A lone phenylalanine, the only one in the target sequence, sits on a strand in the middle of this binding site. The target is an M20/M25/M40 family metallo-hydrolase from an unclassified Streptomyces, possibly just one domain of it.

Target sequence: MTPVAAPETQPPRAEVKAAVELYLALHRAPELSGAEHATAALLADRLTALGLTVHRGLAGTPSFLAELRNGPGPTVLIRTELDALPVTEATGLPYASTVPGAMHACGHDLHAAAALGVVSVLNDY

Starting minibinder, 65 residues: MDEDERLRKLAEKLVKRKASGDDGDRPSMMFILIKNKWKKIKKSASEFIKELSEELPEIVELYRS

Backbone model:
């Protein structure tokens, strides 16, 4: 009989830490619909660094497609919107928007960070 | 036309069809196409999302308001 106790002091794994840091960066720098140039570039650059093939400038917009082929199996397509809302953030959070009148109030920053985090853990296989 | 080209064209079509009409506010989109062993995708994604949510509990409060 050998009980297994999870170490209570284990740090978050690197993929989780990176996703948190990405979320904070996106939340601080929201961009409105059609103007998400820096958001798209940051995400596309990160996916490129992870080894995905990235097709930018879809339909002349900041939209892009990244592809991960890491084995046989079905194809899944994840879609995430990149825009923030024209809302002044009054949360007082240490990572609050630095852009007056713009805030990720719909959570698209979290969705994007989570999606890249998932990709990073799938890329290990 | 191969599958990659077909999917890229689909993504472009979805970008063009966003919102009612051809003008107006159009959010830009990230598309991620994943071809991977499906059992690993589902389990690894679920484990990752659980771990992420444990690190960002205050995020739930932000989006509840």
């Amino acid at each position: 009989m050998t009980p297994v106790a999870a170490p209570e002091t284990q740090p978050p794994r690197a993929e989780v830490k990176a996703a948190v840091e990405l979320y904070l960066a996106l939340h601080r720098a929201p961009e409105l619909s059609g103007a998400e140039h820096a958001t798209a570039a940051l995400l596309a650059d990160r996916l490129t660094a992870l080894g995905l093939t990235v097709h930018r400038g879809l339909a002349g917009t900041p939209s892009f497609l990244a592809e991960l082929r890491n084995g046989p199996g079905p194809t899944v397509l994840i879609r995430t919107e990149l825009d923030a809302l024209p809302v002044t953030e009054a949360t007082g959070l240490p990572y609050a928007s630095t852009v007056p009148g713009a805030m990720h109030a719909c959570g698209h920053d979290l969705h994007a960070a989570a999606a890249l985090g998932v990709v990073s853990v799938l890329n290990d296989y | 036309m191969d599958e990659d080209e077909r999917l890229r064209k689909l993504a472009e079509k979805l970008v063009k069809r966003k919102a009612s009409g051809d003008d107006g506010d159009r959010p830009s989109m990230m598309f991620i196409l994943i071809k991977n062993k499906w059992k690993k995708i589902k389990k690894s994604a679920s484990e990752f999302i659980k771990e992420l949510s444990e690190e960002l509990p205050e995020i739930v409060e932000l989006y509840r308001s």

Every structure and every effect on binding described here is computed, not measured. In the starting model, the binder's single strand, M29 to K35, slots between the target strands carrying F64 and I78. The binder's first helix lies over target L58 and A59, its second rests against the helices bearing target V16 and V118, and its third reaches target Y23 and D109. Each mutant is made from, and compared with, the best design so far, called the reference.

Is S28G affinity-enhancing, affinity-reducing or neutral? It is predicted to be neutral. Binder S28, in the loop before the strand, hydrogen-bonds to target E36 through its side chain and touches target P62. Glycine gives these up but keeps the backbone bonds to target E36 and L82, which may matter more. The starting design remains the reference.

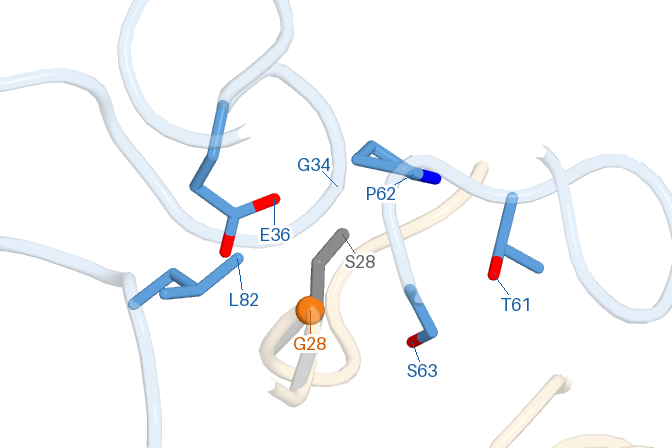
S28G beside target E36, P62 and L82, with the old side chain in gray, the new residue in orange and target residues in blue. Dashes in these pictures mark polar contacts in a single prediction; only those that persist from model to model count as bonds in the text.

Does L56K undermine what the reference does well? No, its modelled binding keeps pace. Between the binder's second and third helices, leucine leans on target V20 and Y23. Lysine retains only V20, while binder Y63 gains a hydrogen bond to Y23. Lysine's long hydrocarbon stem may partly stand in for leucine.

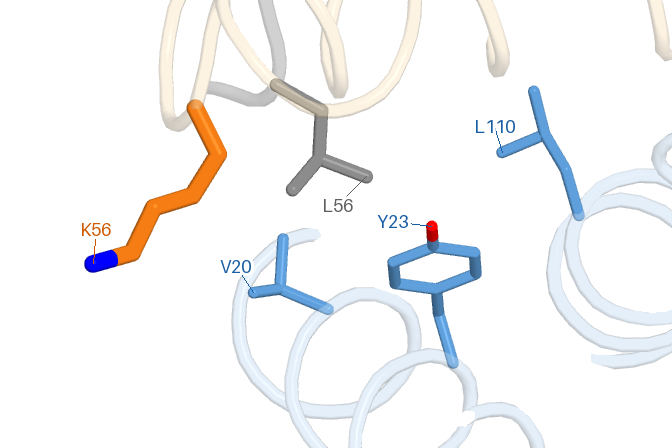
L56K with target V20, Y23 and L110.

What is the binding outcome of F48Y? Predicted binding is essentially unchanged. This ring on the second helix nestles among target E15, V16, A114, G117, V118 and V121. Tyrosine keeps them all and adds a hydrogen bond to the backbone of G117. A new bond need not pay off, perhaps because the hydroxyl must shed water to make it.

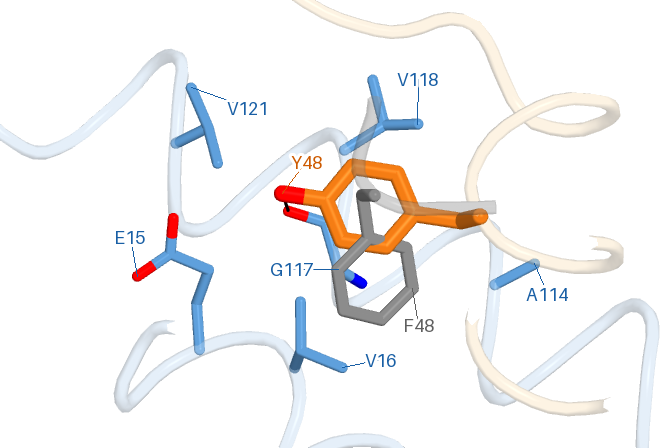
F48Y with target V16, G117, V118 and V121, the old binder overlaid on the new pose.

Is the I41N mutant predicted to be the better binder? No, it is predicted to be comparable. Isoleucine and asparagine both reach target L122 from the second helix, so this spot seems to tolerate a polar group. Binder N36 gains a backbone bond to target G73, while binder Y63 loses its bond to target H104.

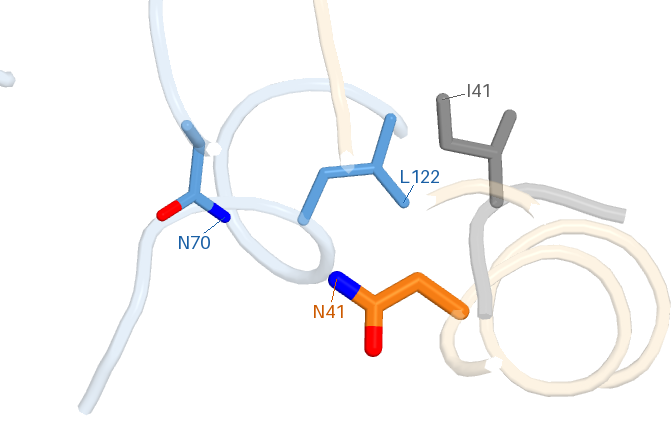
I41N with target N70 and L122, the old binder overlaid on the new pose.

Were the binder to carry N36M, how would it fare? It is expected to be on par with the reference. Just past the strand, asparagine touches target N70, and the longer, nonpolar methionine also reaches target L68 and L122. However, binder I41 loses its contact with L122, so one hydrophobic contact may simply replace another.

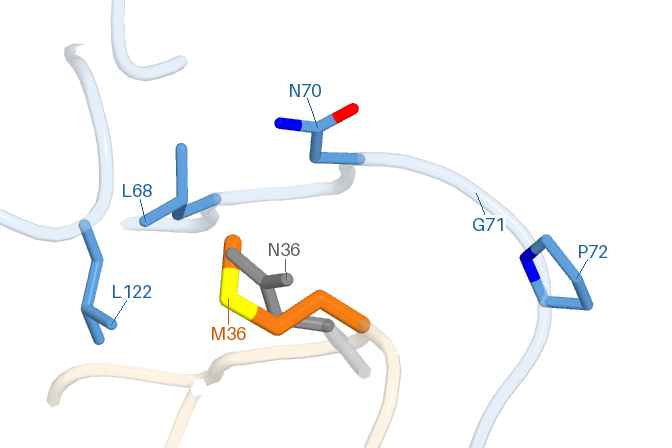
N36M with target L68, N70 and L122.

Would you agree that the M29V mutant outperforms the reference? The prediction disagrees, putting them about equal. At the start of the strand, methionine lies against target R79 and E81. The shorter valine loses E81 but preserves the backbone bonds to target S63 and F64, consistent with its natural liking for strands.

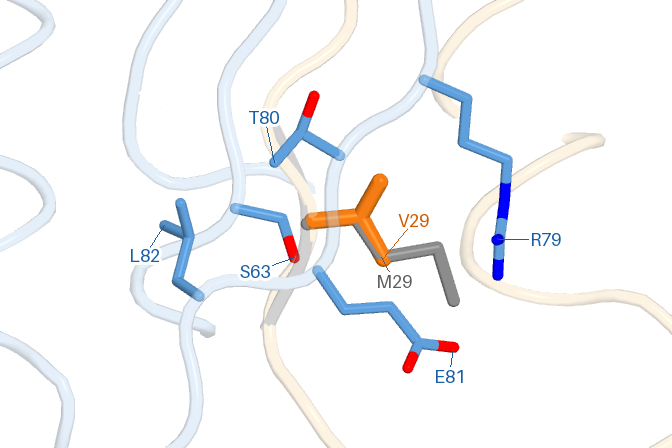
M29V with target S63, R79 and E81.

Does A45S enhance affinity, reduce it or leave it alone? The computed effect is neutral. Alanine on the second helix sits against target V118, whereas the more polar serine only grazes target A114, A115 and V118. Elsewhere, new hydrogen bonds to target Y23 and Y95 may offset losses that include binder K18's salt bridge to target E81.

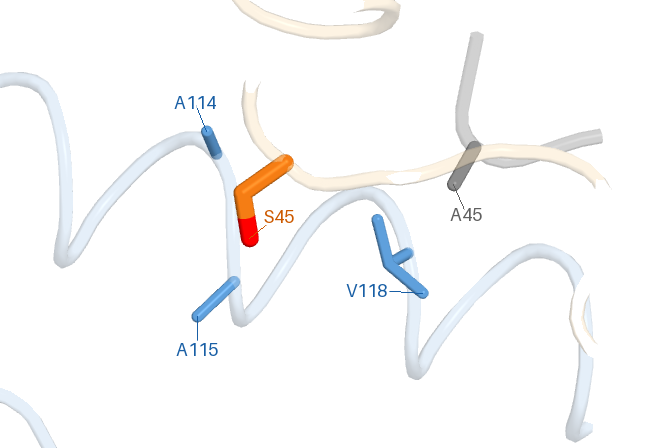
A45S with target A114, A115 and V118, the old binder overlaid on the new pose.

Does L62G undercut the reference? No, it holds level in the prediction. Leucine on the third helix touches target M103, and glycine makes no lasting contact. That interaction appears dispensable, although new contacts from binder I41 and S44 to target Y125 could be compensating.

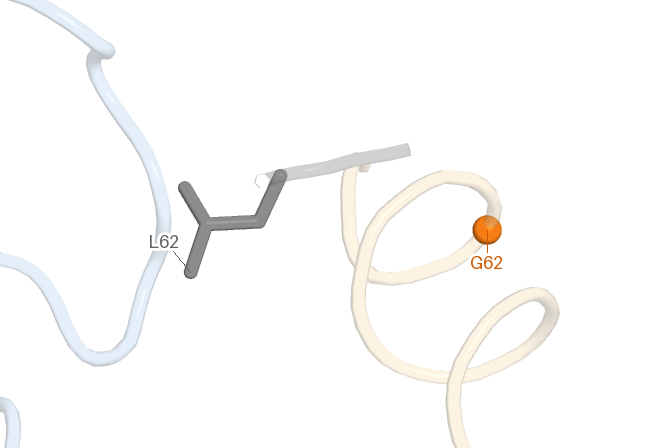
L62G, with no target residue near enough to be drawn.

How would you characterise the effect of I32D? Predicted binding is severely impaired. In mid-strand, isoleucine tucks against target L47 and V119 while its backbone pairs with target I78. The aspartate mutant cannot be placed reliably on the target, so its contacts are unknown. The likely cause is the cost of burying a charge among nonpolar side chains, compounded by aspartate's poor fit to strands. The change is discarded.

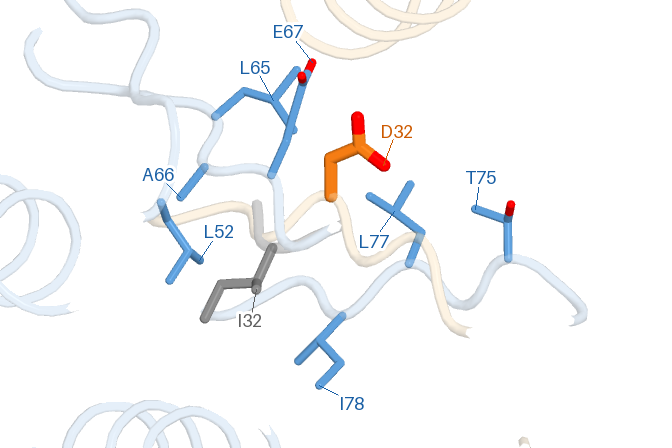
I32D overlaid on the earlier design's pose, with target L52, A66, L77 and I78.

Is the R26S mutant predicted to bind better? No, it is predicted to bind about as well. In the loop before the strand, both arginine and serine bond to target G34 backbone to backbone, which suggests that the long, charged side chain contributes little. The reference is still the starting design.

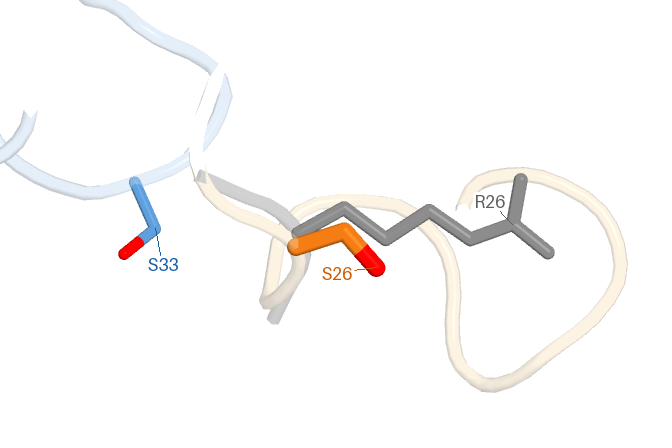
R26S with target S33.

How would a binder carrying L33A fare against the reference? It is predicted to do better. Leucine on the strand contacts target E67 and T75, and alanine drops these while keeping the backbone bonds to target A66 and L68. Nearby, binder I32 now reaches target A115, and binder K35 hydrogen-bonds to the backbone of target G71 and G73, though binder Y63 loses some contacts. Less bulk plausibly lets the target close around the strand. This mutant becomes the reference.

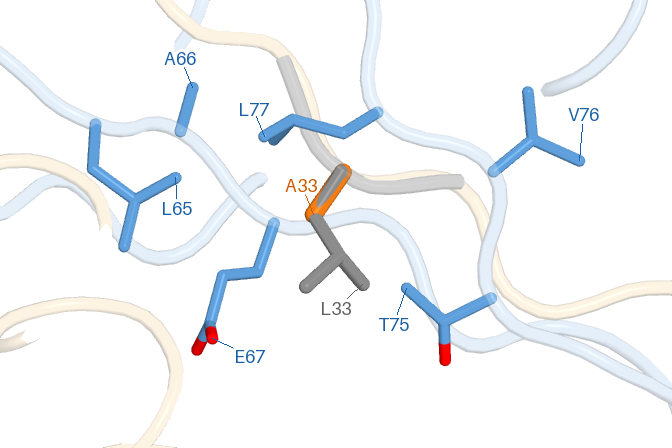
L33A with target A66, E67 and T75.

Would you agree that adding M29L makes a better binder? The prediction agrees, and the change is kept. In the current reference, methionine's side chain touches only target R79. Leucine touches target E81 instead, with the strand's backbone bonds intact, and binder E12 gains a hydrogen bond to the backbone of target A59. Since valine was neutral here, albeit before L33A, leucine's particular shape may count for more than nonpolar character alone.

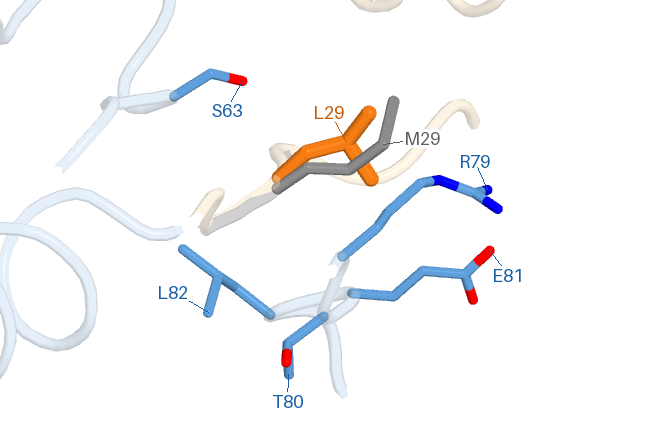
M29L with target S63, R79 and E81.

Should A19H be classed as enhancing, reducing or neutral for affinity? It is computed to be affinity-enhancing. Alanine on the first helix has no persistent contact with the target, whereas histidine extends to target T61. Binder L7 also picks up target E67, so the larger side chain may help seat the whole helix. The change joins L33A and M29L in the reference.

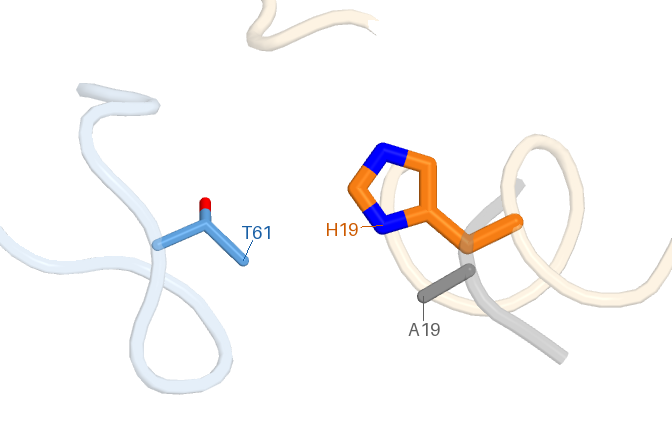
A19H with target T61.

Does K40R erode what the reference achieves? No, predicted binding stays level. On the second helix, lysine rests against target L122, while arginine carries the same charge and meets target Y125. Binder N36 loses its bond to the backbone of target N70 and its contact with target G71. The exchange appears even and is not adopted.

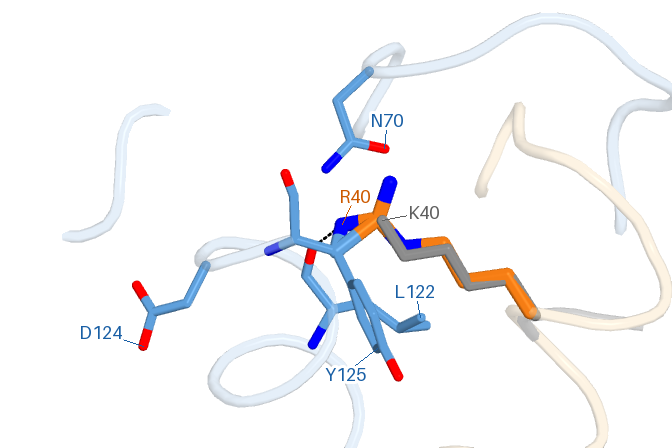
K40R with target N70, L122 and Y125.

What does R26P do to binding? It is predicted to impair it. The loop's backbone bond to target G34 survives, and binder D25 no longer sits near the like-charged target D83, which ought to help. The contacts therefore do not explain the decline. Because serine was tolerated here earlier, proline's restriction of the backbone is a likelier cause than the loss of arginine. The reference keeps R26.

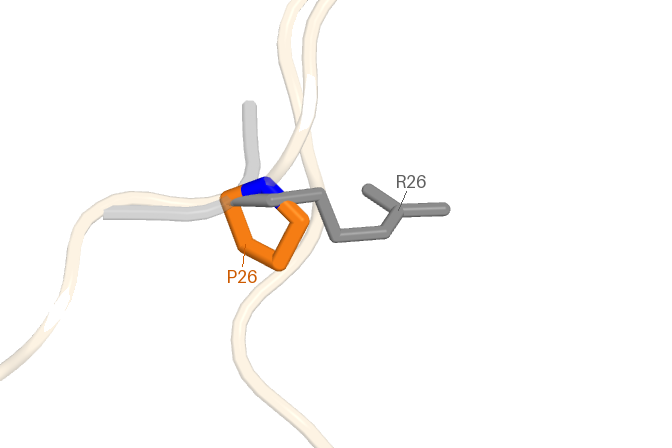
R26P, with no target residue near enough to be drawn.

Is the L14M mutant predicted to be the stronger binder? No, the two are computed to be comparable. Leucine on the first helix only brushes target L77, and the flexible methionine makes fuller contact. Along the same helix, however, binder E12 and V15 lose touch with target A59 and L58 respectively, possibly cancelling the gain.

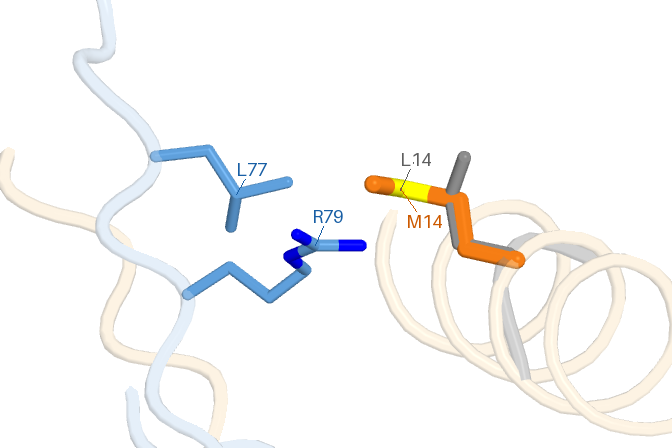
L14M with target L77 and R79.

The best design overall carries L33A, M29L and A19H. It is predicted to bind far better than the starting design, and its interface is modelled with confidence.

Final sequence: MDEDERLRKLAEKLVKRKHSGDDGDRPSLMFIAIKNKWKKIKKSASEFIKELSEELPEIVELYRS

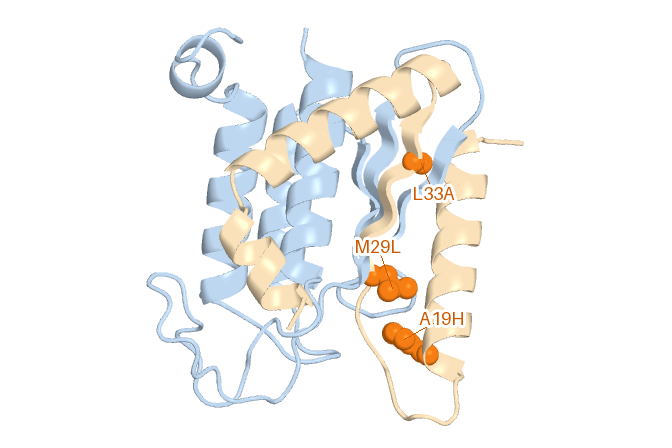
The whole final complex, with the target in pale blue, the binder in pale orange and the side chains changed by A19H, M29L and L33A as orange spheres.

For this target, the predictions favor a binder strand that pairs on both edges, with target F64 to L68 on one side and target V76 to T80 on the other. Binder position 32 appears to need a nonpolar side chain such as isoleucine. Binder M30, F31 and I34 also make hydrophobic contacts, though none was varied. On the same strand, a small alanine is preferred to leucine at 33, and leucine to methionine at 29.

On the binder's helices, the predictions favor histidine over alanine at 19, within reach of target T61, and accept either phenylalanine or tyrosine in the broad contact at 48. Binder positions 14, 28, 36, 40, 41, 45, 56 and 62 each tolerate the one alternative tried, without gain. The changes to avoid are aspartate at 32, where the strand faces nonpolar target residues, and proline at 26, in the loop leading into that strand.